Minibinder variants against a helix-turn-helix transcriptional regulator

The target was a helix-turn-helix transcriptional regulator from Pseudomonadota.

Target sequence: MAKSYQIDDCPVARTLDLIGERWTLLLLRDLLLHGPRRFQDFQASLPGVAPNTLSARLKTMEDNGLVRREMYSERPPRLEYVLTDKGKSLGPVVKAMREWGSKHR

Starting binder sequence: MVEKLRAEIEEARKIEDREAKLERLFHLYAMADYHPWKADKRRRREGATPAILADIEGFQQILQTLFRMIKAVLAQ

Folding the sequences together gives this model.
């Protein structure tokens, strides 16, 4: 169910359906800057997000094909979130937001 | 809490739908990954009390259990 704005054929609205929830763009930023991240790494970067909210956002990002989970090690267990090619393709969007935000302090 | 997560893991074992089971296990893994980090911060601030150390160890054991369970479901 991807039509939260009920706007026909609007690419911006389609993009917002994927990345418009609170925290999502900051999670993308974290992954673009640092590469693969554990759940606790996001929590450290974004201390204002509740753990259940963070878990739900990461699940939504996975369902939308922006991230995948990767299991590297068993001892100790290591599970990280990694950008897909689709997720990486949002890099220019995040860069534009950063540039705009820097100019409009 | 360790005991709450252990109880939720036992409920997750009963889930028959593969996708639903994976979703629940990944969520529980995230919760278990958060709590050892939080408990370790408490240890550095308050000292290594037996209760804090038991929590850290308990969450670490839970992460290992969940890792194995997820791997097993993915192998199906």
């Amino acid at each position: 169910m991807a039509k939260s704005y009920q706007i026909d054929d609007c690419p911006v609205a389609r993009t917002l359906d994927l990345i418009g929830e609170r925290w999502t763009l900051l999670l993308l930023r974290d992954l673009l800057l640092h590469g693969p991240r554990r759940f606790q790494d996001f929590q450290a970067s974004l201390p204002g997000v509740a753990p259940n909210t963070l878990s739900a956002r990461l699940k939504t990002m996975e369902d939308n094909g922006l991230v995948r989970r990767e299991m590297y090690s068993e001892r100790p267990p290591r599970l990280e979130y990694v950008l897909t090619d689709k997720g990486k393709s949002l890099g220019p969007v995040v860069k534009a937001m950063r540039e705009w935000g820097s100019k409009h302090r | 809490m360790v005991e709450k997560l252990r109880a939720e893991i036992e409920e997750a074992r009963k889930i028959e739908d593969r996708e639903a089971k994976l979703e629940r296990l990944f969520h529980l893994y995230a919760m278990a990954d958060y709590h050892p980090w939080k408990a370790d911060k408490r240890r550095r601030r308050e000292g290594a009390t037996p209760a804090i150390l038991a929590d850290i160890e308990g969450f670490q054991q839970i992460l290992q259990t969940l890792f194995r369970m997820i791997k097993a479901v993915l192998a199906q």

Nothing was tested at the bench, so all structures and effects on binding described here are model predictions.

The first variant carried H27Y and A30D in the binder's second helix and ranked better than the starting design. H27 had hydrogen-bonded to target S55, whereas Y27 lay against S55 and bonded to N52. D30 kept the alanine's contact with target F39 and added hydrogen bonds to S55 and Y81, whose hydroxyls suit a carboxylate. Either mutation could have supplied the gain, and the pair became the reference, the best design so far.

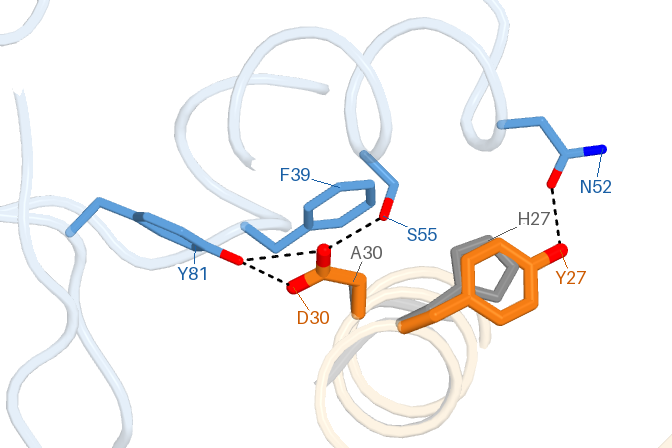
A30D and H27Y beside target F39, N52, S55 and Y81, with old side chains gray, new ones orange and target residues blue. In every panel, a dashed line is a polar contact in that particular model; the text goes by what most predictions agree on, which may be fewer bonds.

Y27G, Q64L, F67Q and I70L together were predicted to weaken binding greatly. The model could not place this binder reliably, so no new contacts could be read. The variant gave up the Y27 ring at target N52 and S55, and the third-helix F67 ring that had covered target M71, S73, E74 and P77. Both were plausible causes, though neither was isolated.

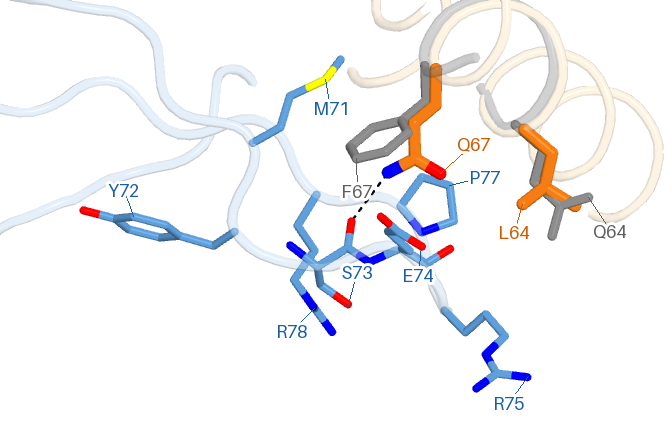
F67Q and Q64L near target M71, S73, E74 and P77.

With D33W alone, computed binding went down sharply, and the docked position became uncertain. Binder D33 had hydrogen-bonded to the backbone of target F39 and Q40 and to the Q40 side chain. A bulky indole cannot accept hydrogen bonds as a carboxylate does, and it probably fitted poorly so close to the backbone.

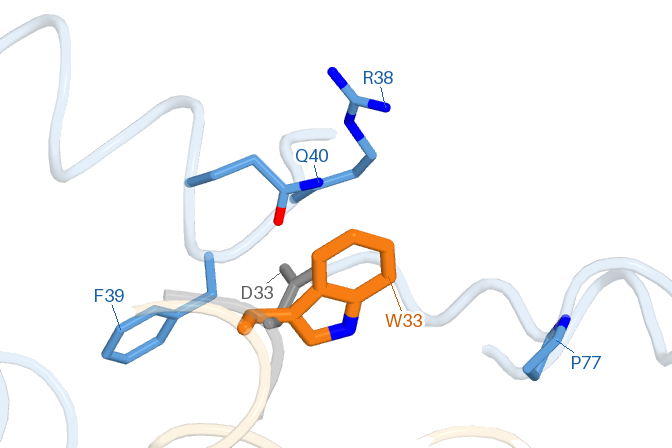
D33W with target R38, F39, Q40 and P77.

The combination of Y29F, D30E, Y34T and L63V was inferior by the score. F29 added target M71 and P77 to its contact with L79, and V63 stayed on P77. However, the longer E30 bonded to target Y81 but no longer to S55, and T34 only grazed the area around F39 and Q43 that the tyrosine had covered. Binder D33 also lost its bonds to the target backbone. These losses may have outweighed the extra packing.

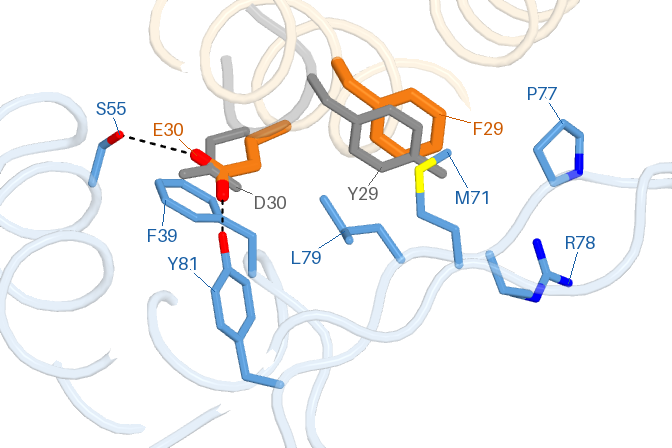
D30E and Y29F among target F39, S55, M71, P77, L79 and Y81.

A variant with E23D, D33H, W37V and Q64W ranked far worse and yielded no trustworthy complex. In the reference, E23 had rested on target K59, W37 on Q40, Q43 and A44, and Q64 on P77. Losing the D33 carboxylate again was a likely contributor, but the smaller V37 or either of the other mutations could also have mattered.

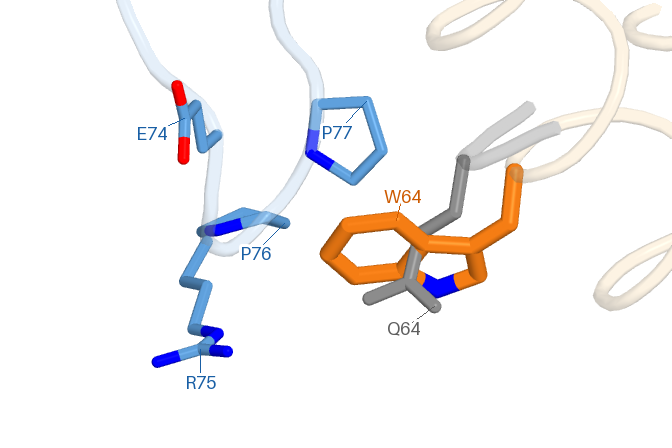
Q64W next to target E74, R75, P76 and P77.

F26Y was predicted to strengthen binding and was carried forward. Like the phenylalanine, the tyrosine lay against target R69 and L79, and its hydroxyl made no hydrogen bond of its own to the target. Nearby, binder E23 and D30 gained salt bridges with target K59 and R69, and Y29 bonded to the L79 backbone, while a few packing contacts lapsed. The benefit may have come indirectly, from a small shift in how the helix sat.

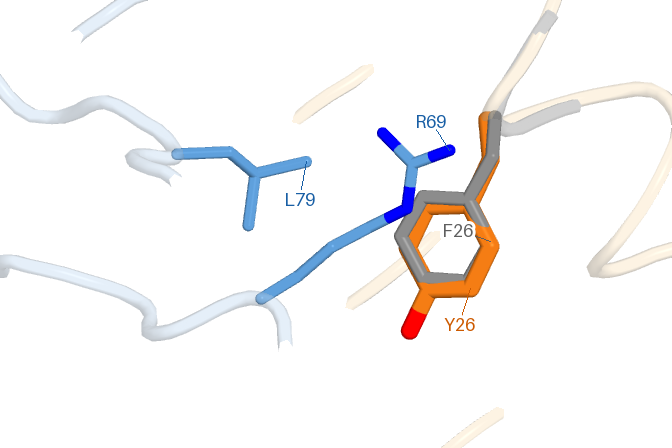
F26Y against target R69 and L79.

Computed binding went down with I70V, in the third helix. The valine, one carbon smaller, still met target M71, while binder D30 traded its R69 salt bridge for contact with S55. Thinner nonpolar packing was a possible cause, but the contacts did not clearly explain the drop.

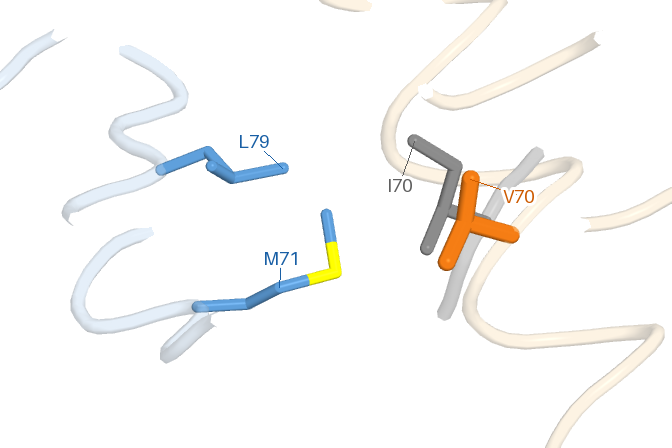
I70V beside target M71 and L79.

Y34E was far inferior by the score. The glutamate reached the same target residues as the tyrosine, F39, Q43 and P51, but put a charge on a largely nonpolar patch with no positive partner. Binder D30 also lost its bond to target S55, and D33 its bond to the F39 backbone. The cost of shielding a carboxylate from water probably hurt, even with the same neighbours in reach.

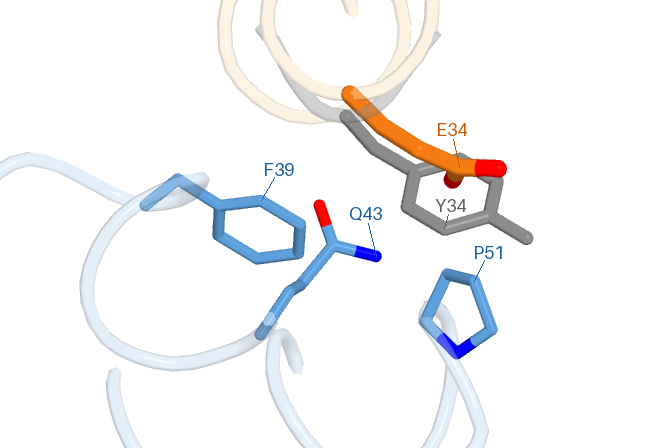
Y34E at target F39, Q43 and P51.

L74V ranked about level with the reference and was not kept. Binder L74 had only brushed target M71, and the valine had no lasting contact. Binder I70 also eased off M71, at no evident cost.

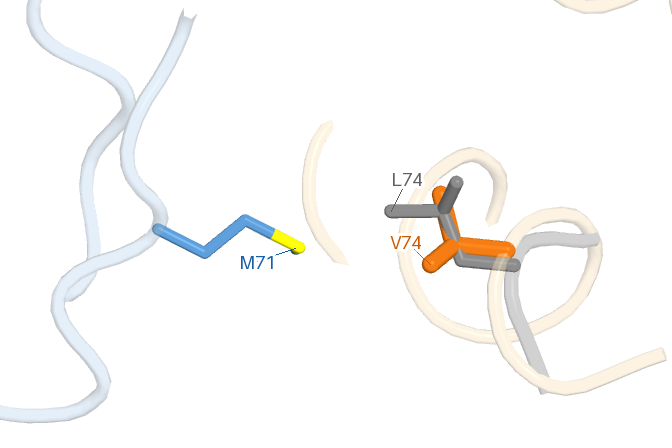
L74V near target M71.

Computed binding went up with P36D, which joined the reference. The proline had made no stable contact, and the aspartate merely skimmed target Q40. Binder D30 lost its bond to target S55 and I70 loosened from M71, so the contacts did not account for the gain. Proline lacks a backbone amide hydrogen, and replacing it may have steadied the second helix near D33 and W37.

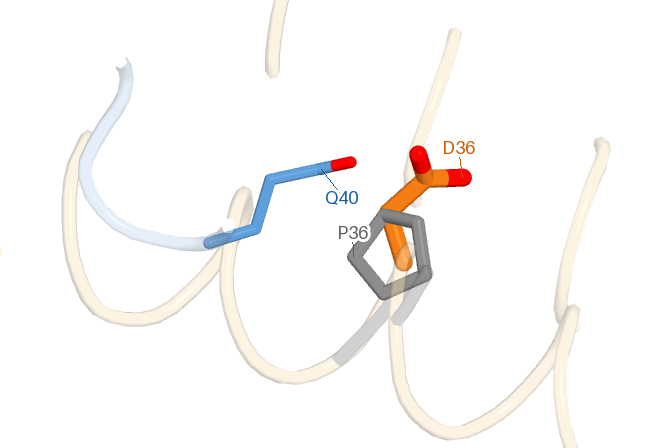
P36D near target Q40.

F67W with I70M left predicted binding essentially unchanged. W67 kept target M71 and P77, exchanged R78 for S73 and E74, and hydrogen-bonded to the S73 backbone. M70 settled on target M71 and L79, which the isoleucine had been touching only lightly. Meanwhile, binder D30 lost its R69 salt bridge but regained S55, and M31 left target F39. Gains and losses appeared to cancel, and the reference stood.

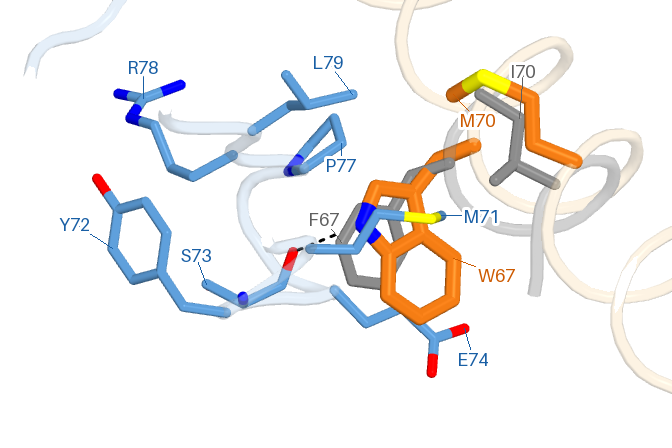
F67W and I70M along target M71, S73, E74, P77 and L79.

K38E made no real difference to the score and was not adopted. Neither side chain at binder position 38 stayed in touch with the target, which probably explains why reversing the charge mattered so little.

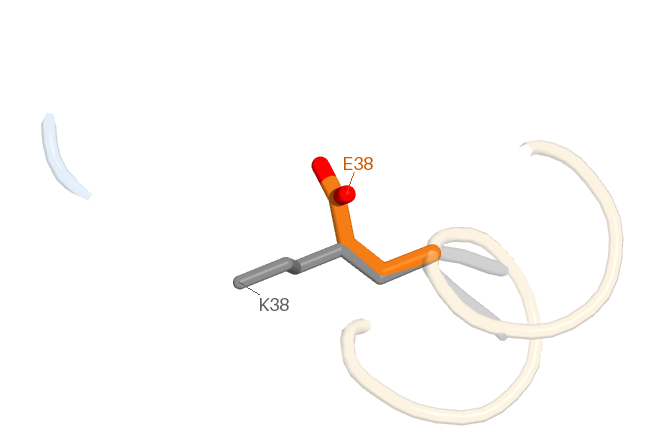
K38E, with no target residue close enough to be drawn.

Together, E23A, Y27V, D33N and Y34A were predicted to weaken binding severely. A23 lost the salt bridge to target K59, V27 lost the bond to N52, and A34 retained only P51. In the reference, D33 had paired with target R38 and made several hydrogen bonds to Q40, but the neutral N33, although similar in size, only leaned on F39. With all four sites depleted, the blame could not be assigned to one.

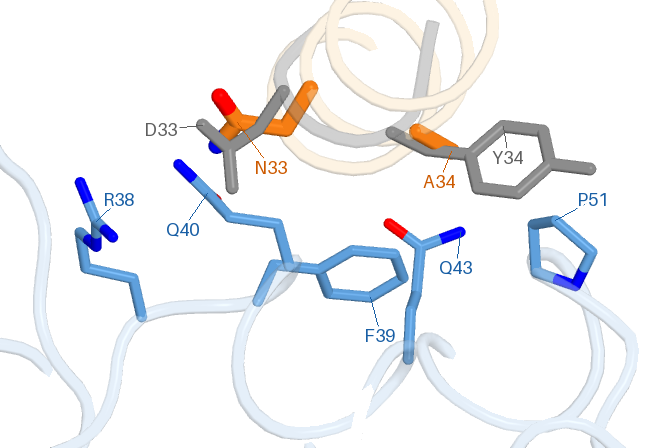
D33N and Y34A facing target R38, F39, Q40, Q43 and P51.

The variant bearing Y29L, Y34F, D36E and F67Y ranked worse. L29 touched target M71 and L79 but had no hydroxyl for the L79 backbone. F34 kept the tyrosine's partners, E36 reached a salt bridge with target R78, and Y67 exchanged R78 for S73. Binder D30 lost its R69 bridge, D33 lost one bond to Q40, and K71 left target M71. The new salt bridge was evidently not enough, though the harmful mutation could not be identified.

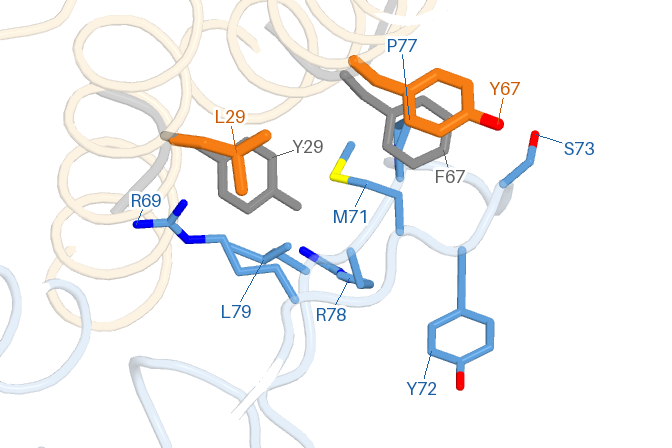
F67Y and Y29L around target R69, M71, S73, P77 and L79.

Y34F on its own left computed binding about where it was, and the tyrosine stayed. The phenylalanine covered target F39, Q43 and P51 just as before. This suggested that the hydroxyl was dispensable, and that Y34F alone had not caused the preceding variant's decline.

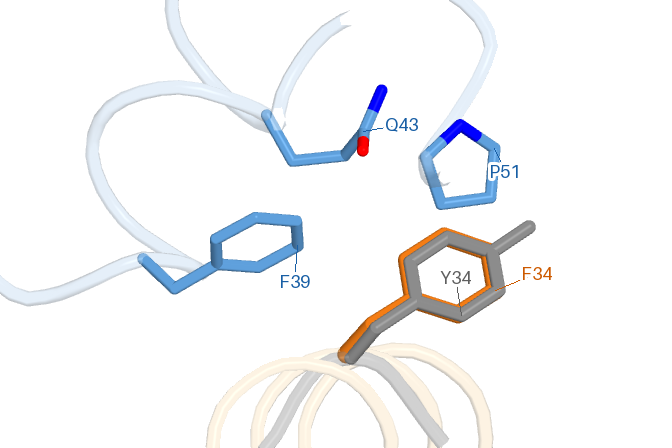
Y34F over target F39, Q43 and P51.

Y29F, Y34L, R44K and Q64L in combination were superior by the score and formed the new reference. F29 gave up the bond to the target L79 backbone but spread over M71, P77, R78 and L79. L34 held F39, Q43 and P51, showing that an aliphatic side chain could cover that patch. L64 met target E74 where the glutamine had lacked a steady partner, and binder position 44 remained out of contact. Binder E23 replaced D30 as the salt-bridge partner of target R69, although it also came near the like-charged E62. Broader packing may have helped, but no single mutation could be credited.

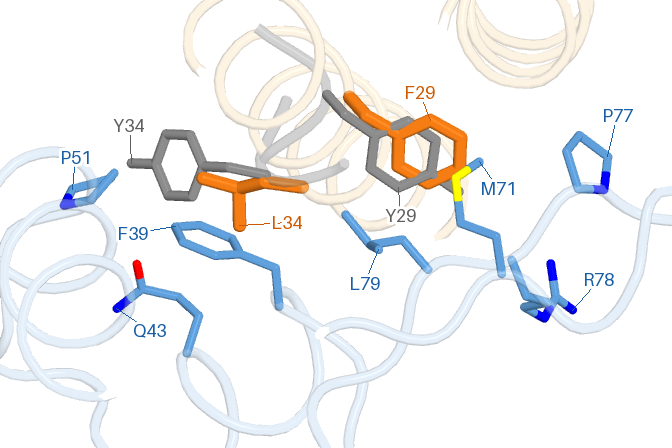
Y29F and Y34L with target F39, Q43, P51, M71, P77, R78 and L79.

The reversion F29Y ranked about the same, so F29 was retained. The tyrosine restored the bond to the target L79 backbone but left M71 and P77. Target R69 paired with binder D30 again instead of E23, and binder L64 moved from E74 to P77. The two rings seemed interchangeable, which suggested that the preceding gain owed more to Y34L, R44K or Q64L.

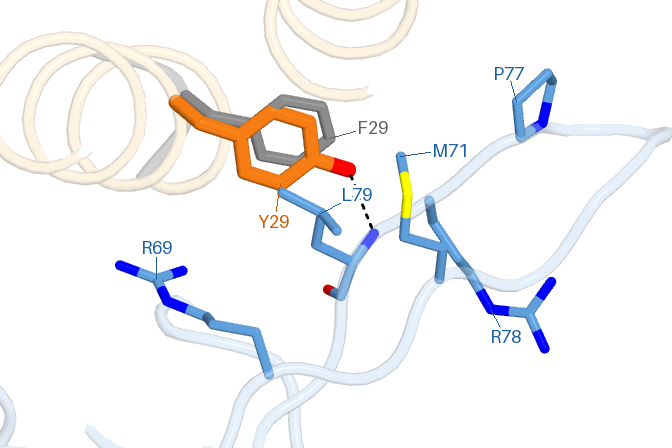
F29Y among target R69, M71, P77, R78 and L79.

The best design overall carried F26Y, H27Y, Y29F, A30D, Y34L, P36D, R44K and Q64L. It ranked far better than the starting design, and its interface was predicted with confidence.

Final binder sequence: MVEKLRAEIEEARKIEDREAKLERLYYLFDMADLHDWKADKRRKREGATPAILADIEGFQQILLTLFRMIKAVLAQ

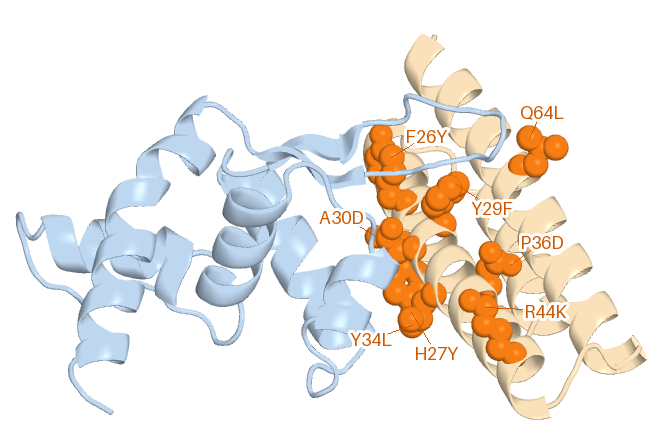
The whole final complex, with the target pale blue, the binder pale orange and side chains that differ from the start as orange spheres.

The predictions favored a binder whose second helix carried most of the interface. Aspartate at binder position 33 met target R38 and Q40, and every variant that replaced it ranked far worse, although only tryptophan was tried alone. Position 34 suited a sizeable, uncharged side chain (tyrosine, phenylalanine or leucine) over target F39, Q43 and P51, flanked by binder M31 and W37. Tyrosine was preferred to phenylalanine at 26, against target R69 and L79, while either ring served at 29. Binder Y27 and D30 were favored as a pair for target N52, S55 and Y81, and E23 offered an acid near target K59 and R69. On the third helix, the better designs kept an aromatic residue at 67 over the target loop from M71 to P77, and isoleucine outranked valine at 70.

The predictions argued against a bulky replacement for binder D33, an acid at 34 and proline at 36. Variants that shrank several contacting side chains at once also fared poorly, while the mutations at peripheral binder positions 38 and 74 had little computed effect.